# Reshaping an antibody interface with a staphylococcal glycosyltransferase

The target is a glycosyltransferase family 2 protein from Staphylococcus.

Target sequence: MEKLLSIVVPVYNNAYFLETCIESINKLNINKDKIEAIFVDDRSSDNSLEIVESFATKYDFIKVIQLAENTGSPS

Starting antibody Fv, numbered sequentially along each chain: VH: EVQLVESGGGLIQPGGSLRLSCVVSGFTISSYSISWIRQAPGKGLEWVSVITRRGSTHYADSVKGRFTISRDSSQNTLYLQMNSLRAEDTAVYYCARKQRSEVAWGQGTLVTVSS VL: DIQMTQSPSPLSASVGDRVTITCQASQDGFSFFNWYQQKPGKAPKLLIHDATELQAGVPSRFSGSGSGTDFTFTISSLQPEDIATYYCQQEKNFPWTFGGGTKVEIK

A model of the two together, with the target as the first chain:
Amino acid sequence: MEKLLSIVVPVYNNAYFLETCIESINKLNINKDKIEAIFVDDRSSDNSLEIVESFATKYDFIKVIQLAENTGSPS
Amino acid sequence: EVQLVESGGGLIQPGGSLRLSCVVSGFTISSYSISWIRQAPGKGLEWVSVITRRGSTHYADSVKGRFTISRDSSQNTLYLQMNSLRAEDTAVYYCARKQRSEVAWGQGTLVTVSS
Amino acid sequence: DIQMTQSPSPLSASVGDRVTITCQASQDGFSFFNWYQQKPGKAPKLLIHDATELQAGVPSRFSGSGSGTDFTFTISSLQPEDIATYYCQQEKNFPWTFGGGTKVEIK
């Protein structure tokens, strides 16, 4: 499906920002099939990745990309 | 029709192991995040574990290190491997899928841990 | 971990009464909050997601309100078929946690 809005969000030790950010996206008055929010984790050491994973389970418009040694590449 | 059917429950002694299965139909298992949720007899609901769409796994503190969630996309089946079982693990175990307002639960499988 | 304190438990009310159940989260849950209904021997049924959003097919006498740490579930006019246990749940952080439940009985 073609997206009207694509948001790329950096994730690095910024847990509180992520919660506020995701709530704001979820409250947007837009068809959620037309948006995507891509959270790119740069190997966080806090619970930032765990937080975005929690939201990605519930909201299919939330996608997680981990910049990890397993793949060696960003997004 | 979306369906989730749990199996593999039973009576086991403390310290034992048991593997639960949740066969799903009406959707591809890897396209959704799926959880295990349990309920001890006469008690409330407790989330146990989830495997996410991208394959990451998360656990409740009470089961970390003892339980392992996994899936097999070729069999459209979710698993919960339960090791080092304790009396407090006695519960009905549900698998459940929730995404936005879409929700489906299985009917549960009973695990009883008793000597 | 986010702890959920749910009250009252239990609750007896008459048909037609307004029933109010509250949950208090130990941390800011924003709006990532659900209400479930469970009848004996059955799997839980989601009634409300994201604190206020009524599931399709759920009667309009059910509603949810609140955000942050204080959440309220209301049945505007209790019906006999509403005998059940009701659970709140936060889905902001792992581990996802449920309230202790409120058993609603009709006297």
């Amino acid at each position: 499906m073609e997206k009207l809005l694509s948001i790329v969000v950096p994730v690095y030790n910024n847990a509180y920002f992520l919660e506020t950010c995701i709530e704001s996206i979820n409250k947007l008055n837009i068809n959620k099939d037309k948006i995507e929010a891509i959270f790119v984790d740069d190997r966080s050491s806090d619970n930032s990745l765990e937080i975005v994973e929690s939201f990605a389970t519930k909201y299919d418009f939330i996608k997680v990309i981990q910049l990890a040694e397993n793949t060696g590449s960003p997004s | 029709e979306v369906q989730l059917v749990e199996s593999g429950g039973g009576l086991i002694q403390p310290g034992g192991s048991l593997r639960l299965s949740c066969v799903v139909s009406g959707f591809t298992i890897s396209s959704y995040s799926i959880s295990w949720i349990r309920q001890a007899p006469g008690k409330g609901l407790e989330w146990v574990s989830v495997i996410t769409r991208r394959g990451s796994t998360h656990y409740a503190d009470s089961v970390k290190g003892r339980f392992t969630i996994s899936r097999d996309s070729s069999q459209n089946t979710l698993y919960l491997q339960m090791n080092s079982l304790r009396a407090e693990d006695t519960a009905v175990y549900y698998c459940a899928r929730k995404q936005r307002s879409e929700v489906a639960w299985g009917q549960g499988t009973l695990v009883t841990v008793s000597s | 971990d986010i702890q959920m304190t749910q009250s009252p438990s239990p609750l007896s009310a008459s048909v037609g009464d307004r029933v109010t159940i509250t949950c208090q989260a130990s941390q800011d849950g924003f709006s990532f909050f659900n209400w479930y209904q469970q009848k004996p021997g059955k799997a839980p049924k989601l009634l409300i997601h994201d604190a206020t959003e009524l599931q399709a097919g759920v009667p309009s006498r059910f509603s949810g309100s609140g955000s942050g740490t204080d959440f309220t579930f209301t049945i505007s006019s209790l019906q006999p078929e509403d005998i059940a246990t009701y659970y709140c749940q936060q889905e902001k952080n792992f581990p996802w946690t449920f309230g202790g439940g409120t058993k609603v009985e009709i006297k």

All structures and changes in binding here come from computation, not experiment.

## Contacts on both chains

Trial 1 applies heavy R53G and light F30A to the starting design, the initial template. Heavy Arg53 hydrogen-bonds to the backbone of target Ala56 and Ile62, while light Phe30 rests against target Tyr16, Glu19 and Glu23. What happens when both side chains shrink?

Prediction: Computed binding goes down sharply, and no reliable pose emerges. Removing polar and aromatic contacts together probably costs too much, though neither mutation can be blamed alone. The template stays.

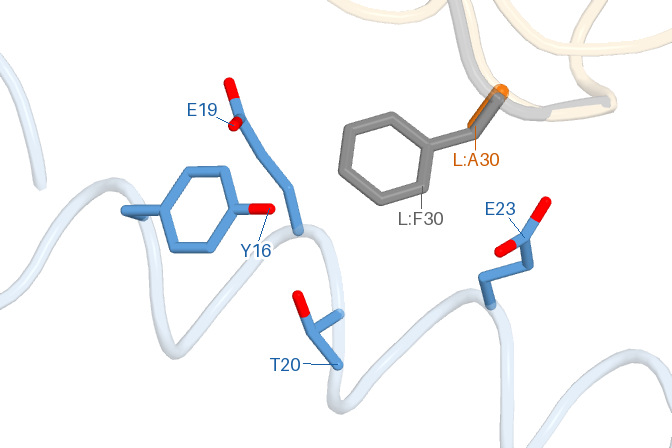
Light F30A, overlaid on the earlier pose near target Tyr16, Glu19 and Glu23, with the old side chain gray, the new one orange and target residues blue. These views use one predicted model apiece and draw its polar contacts as dashes; the description keeps to bonds found in a majority of the models.

Trial 2 makes light N93I. Asn93 only grazes target Glu19, Asn47, Ile51 and Ser54. How does a hydrophobic side chain fare here?

Prediction: The modelled interaction gets stronger, and this becomes the template. Ile93 merely brushes target Ser54, so its own contacts do not explain the gain. Elsewhere, heavy Arg53 trades its bond to target Ile62 for a salt bridge with Asp60, and heavy Gln99 now hydrogen-bonds to Asp60, so the benefit may be indirect.

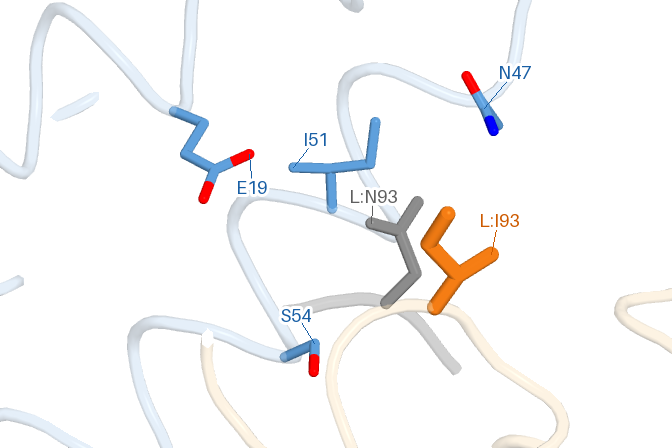
Light N93I beside target Glu19, Asn47, Ile51 and Ser54.

## The heavy CDR3 loop

Trial 3 tries heavy R100M. Arg100 lies against target Lys58 and Tyr59. Can a long, uncharged side chain stand in for it?

Prediction: Predicted affinity falls steeply, and the mutation is dropped. Met100 packs against target Tyr59 and Asp60 and makes a backbone hydrogen bond with Lys58, but heavy Gln99 and light Phe32 lose their packing on Lys58. The positive charge may matter near acidic Asp60, even though Arg100 forms no salt bridge in this template.

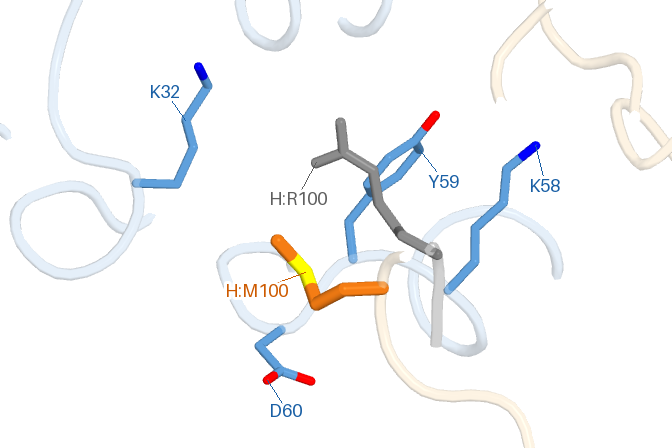
Heavy R100M near target Lys58, Tyr59 and Asp60, with the old binder overlaid on the new pose.

Trial 4 replaces the same arginine through heavy R100S. What does a small, polar residue do beside target Lys58 and Tyr59?

Prediction: This variant ranks far lower than the template. Ser100 hydrogen-bonds to the backbone of target Lys58 but no longer packs on Tyr59. Taken with methionine, this suggests that neither length nor polarity alone replaces arginine, which stays.

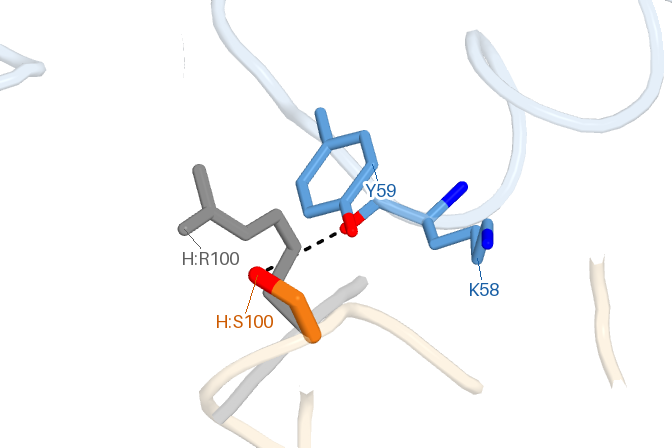
Heavy R100S beside target Lys58 and Tyr59, with the old binder overlaid on the new pose.

## The light loops and heavy CDR2

Trial 5 combines light G29Y and F32Y. Gly29 hardly meets target Glu19, while Phe32 sits against target Phe55, Lys58 and Tyr59. What do the tyrosines change?

Prediction: Computed binding stays about level, so the template is kept. Tyr32 retains the packing and adds hydrogen bonds to target Glu23 and Tyr59, while Tyr29 finds no lasting partner. The new bonds may be worth little, or Tyr29 may offset them.

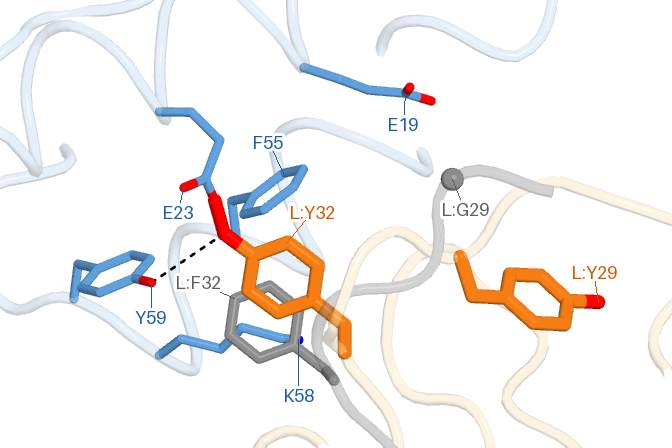
Light G29Y and F32Y near target Glu19, Glu23, Phe55, Lys58 and Tyr59.

Trial 6 makes heavy R54W. Arg54 packs against target Glu53 and Val64 and forms a salt bridge with Glu53. What follows from exchanging charge for a large ring?

Prediction: Predicted affinity hardly moves, and the template is unchanged. Trp54 hydrogen-bonds to target Glu53 and covers Glu53, Ala56 and Val64. That broader contact plausibly compensates for the salt bridge.

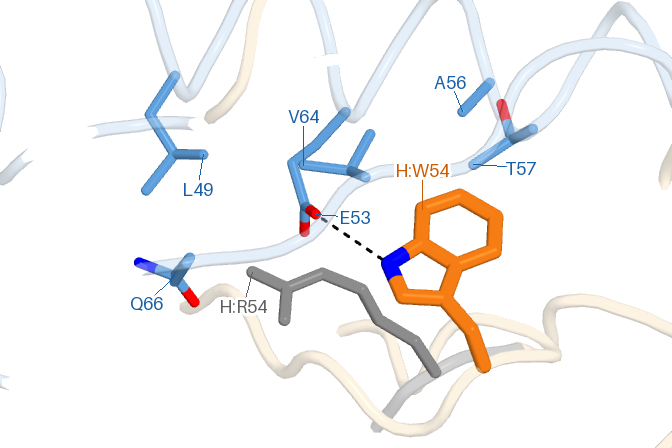
Heavy R54W near target Glu53, Ala56 and Val64.

Trial 7 pairs light F32Y with light I93E. Phe32 contacts target Phe55, Lys58 and Tyr59, and Ile93 just skims target Ser54. How does this more polar pair do?

Prediction: Predicted affinity rises, and both mutations enter the template. Tyr32 keeps its packing and hydrogen-bonds to target Tyr59. Glu93 hydrogen-bonds to target Asn47 and lies along Asn47, Glu50 and Ile51, likely helped by its reach. F32Y brought no net gain in trial 5, which points toward Glu93, but neither mutation is tested alone.

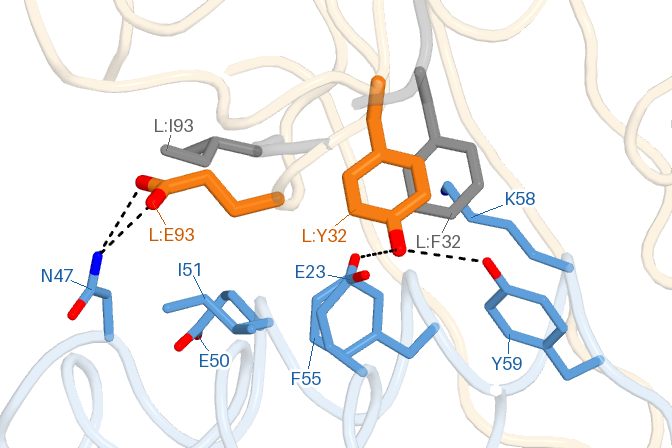
Light F32Y and I93E near target Asn47, Glu50, Ile51, Phe55, Lys58 and Tyr59.

## Around target Glu53 to Asp60

Trial 8 introduces heavy Q99N and R100N. Gln99 packs on target Lys58 and hydrogen-bonds to Asp60, while Arg100 leans on target Lys58 and Tyr59. Do shorter amides suit this loop?

Prediction: The modelled interaction gets weaker, and the pair is set aside. Asn99 preserves the glutamine's contacts, whereas Asn100 holds target Lys58 but lets go of Tyr59. Given the earlier replacements, losing arginine is the likelier cause.

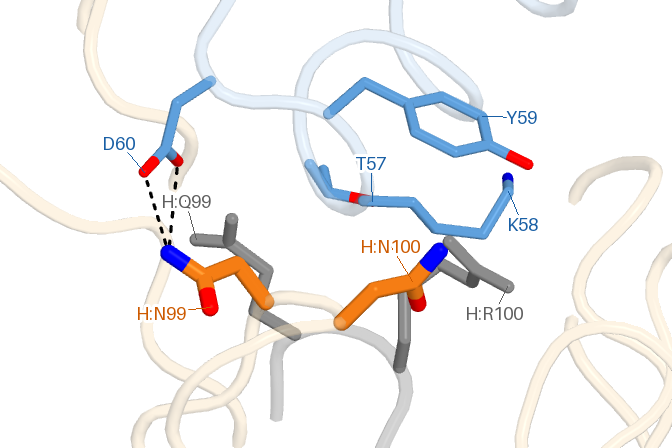
Heavy Q99N and R100N beside target Lys58, Tyr59 and Asp60.

Trial 9 tests heavy S56T. Ser56 hydrogen-bonds to target Glu53. Does an added methyl group matter?

Prediction: Computed binding goes down, so serine remains. Thr56 still has a hydroxyl, yet it loses the hydrogen bond and scarcely reaches target Glu53. Its branching may turn the hydroxyl away from the carboxylate.

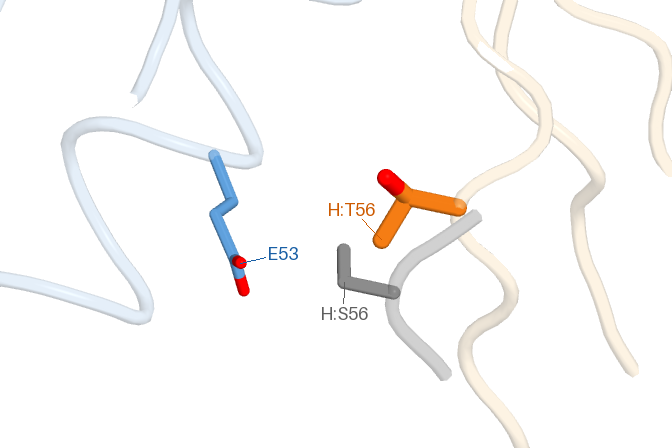
Heavy S56T beside target Glu53.

Trial 10 joins heavy S33Q with light S31G. Heavy Ser33 sits against target Thr57, and light Ser31 has only glancing contact with target Glu19. What if one grows and the other shrinks?

Prediction: The design ranks much lower, has no dependable pose and is discarded. Glutamine may be too large beside target Thr57, or glycine may loosen light CDR1; this trial cannot separate the two.

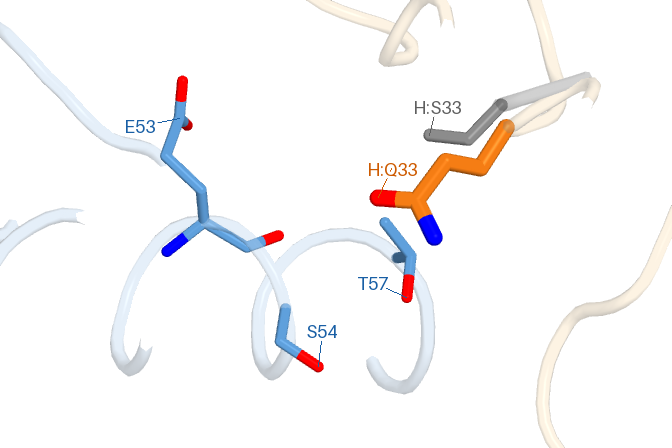
Heavy S33Q, overlaid on the earlier pose near target Glu53, Ser54 and Thr57.

## Facing target Glu19 and Phe55

Trial 11 makes light F30T. Phe30 now packs against target Glu19 and Phe55. How much does its ring contribute?

Prediction: Predicted affinity is essentially unchanged, and the template stands. Thr30 gives up target Phe55 but keeps touching Glu19 and hydrogen-bonds to it. A polar contact seems a fair exchange for the ring.

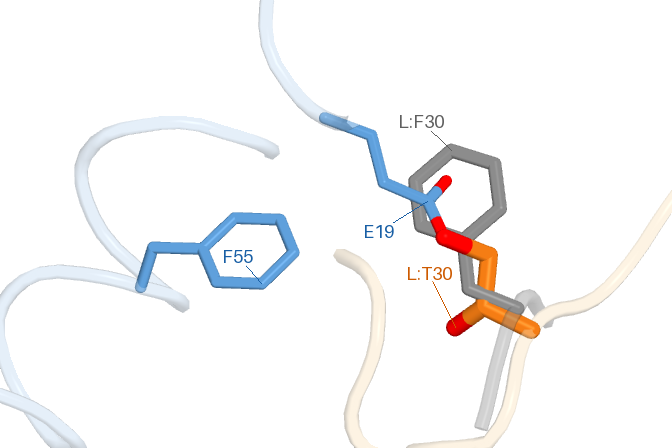
Light F30T near target Glu19 and Phe55.

Trial 12 tries light K92Y. Lys92 touches target Ile51, and its backbone hydrogen-bonds to target Ser54. How does an aromatic residue compare?

Prediction: Predicted affinity increases, making this the new template. Tyr92 keeps the backbone bond and spreads across target Glu19, Ile51 and Phe55. A flat ring probably covers this partly hydrophobic patch better than flexible lysine. Light Tyr32 also exchanges its hydrogen bond to target Tyr59 for one to Glu19, while heavy Arg100 gains a bond to Tyr59.

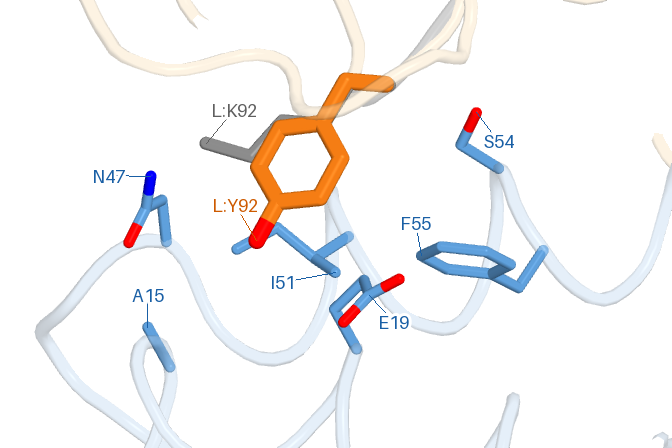
Light K92Y near target Glu19, Ile51, Ser54 and Phe55.

Trial 13 makes light Y32T. Tyr32 hydrogen-bonds to target Glu19 and Glu23 and packs against them, Phe55 and Lys58. Can a smaller hydroxyl-bearing residue do that job?

Prediction: Computed binding goes down, and tyrosine is retained. Thr32 still meets target Phe55 and Lys58 but loses both glutamates, probably because it is too short. New hydrogen bonds from light Ser31 to target Glu19 apparently do not make up the difference.

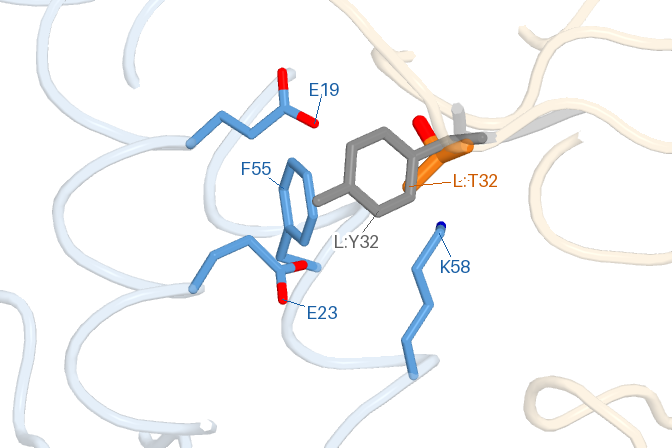
Light Y32T near target Glu19, Glu23, Phe55 and Lys58.

Trial 14 combines heavy R100N with light Y92F. Arg100 packs on target Lys58 and Tyr59 and hydrogen-bonds to Tyr59. Tyr92 covers target Glu19, Ile51 and Phe55, with its backbone bonded to Ser54. What is the combined effect?

Prediction: The variant ranks lower and is not kept. Asn100 only skims target Thr57 through Asp60, while Phe92 retains the ring contacts but loses the backbone bond. The arginine's removal is again the main suspect, although Y92F may contribute.

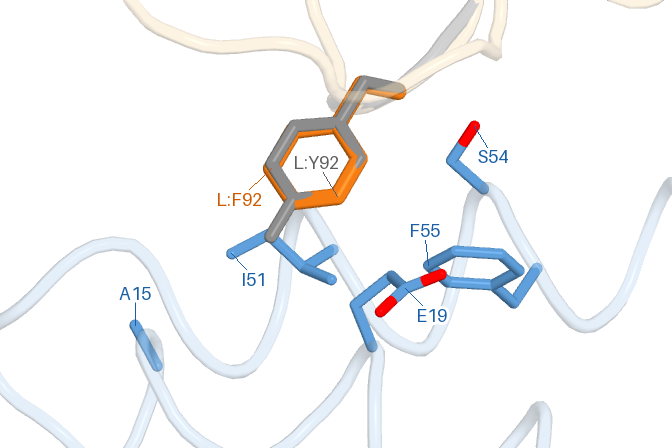
Light Y92F near target Glu19, Ile51, Ser54 and Phe55.

## Along the target helix from Leu49 to Lys58

Trial 15 pairs heavy R54N with light E93T. Arg54 forms a salt bridge with target Glu53 and touches Val64; Glu93 hydrogen-bonds to target Asn47 and touches Ile51. What happens without these charges?

Prediction: The modelled interaction is about as strong as before, so the template carries on. Asn54 hydrogen-bonds to the backbone of target Val64, and Thr93 keeps the Ile51 contact. Neither the salt bridge nor the Asn47 bond appears essential, though opposing effects could be cancelling.

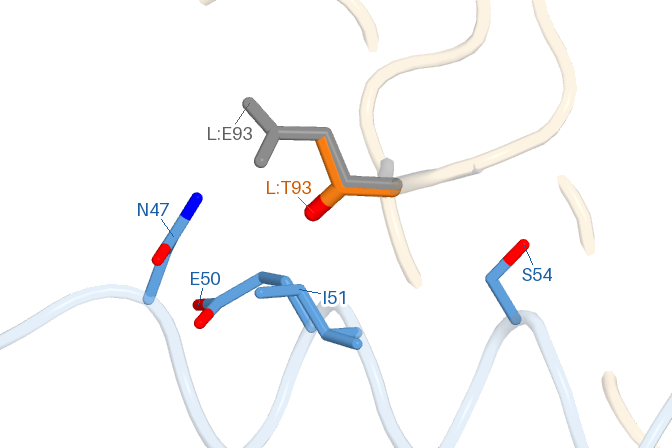
Light E93T near target Asn47, Glu50, Ile51 and Ser54.

Trial 16 makes light E91L. Glu91 hydrogen-bonds to target Ser54 and Lys58 through its backbone. Does the side chain's identity matter?

Prediction: Predicted affinity decreases greatly, and glutamate stays. Leu91 keeps both backbone bonds, but heavy Gln99 loses target Lys58 and Asp60, and heavy Arg100 comes off Lys58. The glutamate may support heavy CDR3 or complement the charge of Lys58, roles that a list of direct contacts would miss.

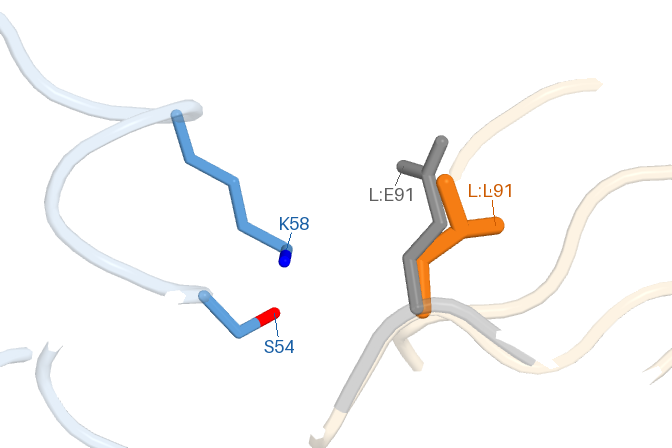
Light E91L beside target Ser54 and Lys58.

Trial 17 applies heavy S33I and R54P. Ser33 rests on target Thr57, and Arg54 engages target Glu53 and Val64. How do a branched side chain and a proline fit?

Prediction: Computed binding goes far down, no trustworthy pose is found, and the template remains. Isoleucine may crowd target Thr57, echoing the suspicion about glutamine in trial 10. Proline could equally distort heavy CDR2, even though other residues are tolerated at position 54.

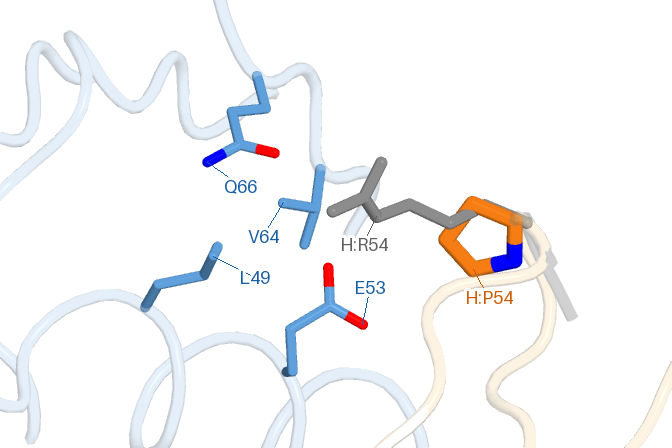
Heavy R54P, overlaid on the earlier pose near target Glu53, Val64 and Gln66.

## What the target favors

The best design comes from trial 12 and carries light F32Y, K92Y and N93E, the last by way of isoleucine. Its predicted affinity is far above that of the start, and its interface is modelled with confidence.

Final sequence: VH: EVQLVESGGGLIQPGGSLRLSCVVSGFTISSYSISWIRQAPGKGLEWVSVITRRGSTHYADSVKGRFTISRDSSQNTLYLQMNSLRAEDTAVYYCARKQRSEVAWGQGTLVTVSS VL: DIQMTQSPSPLSASVGDRVTITCQASQDGFSYFNWYQQKPGKAPKLLIHDATELQAGVPSRFSGSGSGTDFTFTISSLQPEDIATYYCQQEYEFPWTFGGGTKVEIK

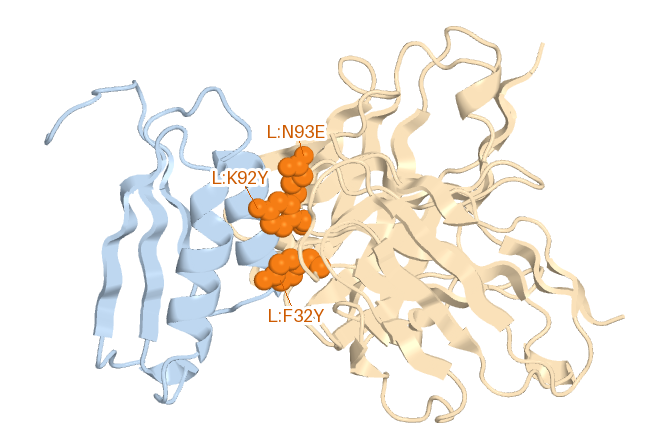
The whole final complex, with the target pale blue, the binder pale orange and side chains that differ from the start as orange spheres.

The predictions favor aromatic residues at light 32 and 92, around target Phe55. Tyrosine suits both, covering target Ile51 from position 92 and reaching Glu19 and Glu23 with its hydroxyl from position 32. Light Phe94 and Trp96 also lie against the helix at target Ser54 and Thr57, but are never varied.

Around target Lys58, Tyr59 and Asp60, the predictions favor arginine at heavy 100 and glutamate at light 91, while serine at heavy 56 suits target Glu53. Heavy Ser33 and Arg53 are prudent to keep, although they are only changed alongside other residues. Light 30, light 93 and heavy 54 appear more adaptable.

The predictions argue against removing the arginine at heavy 100, placing leucine at light 91, shortening light 32 or branching heavy 56. More tentatively, they disfavor bulk at heavy 33 and proline at heavy 54.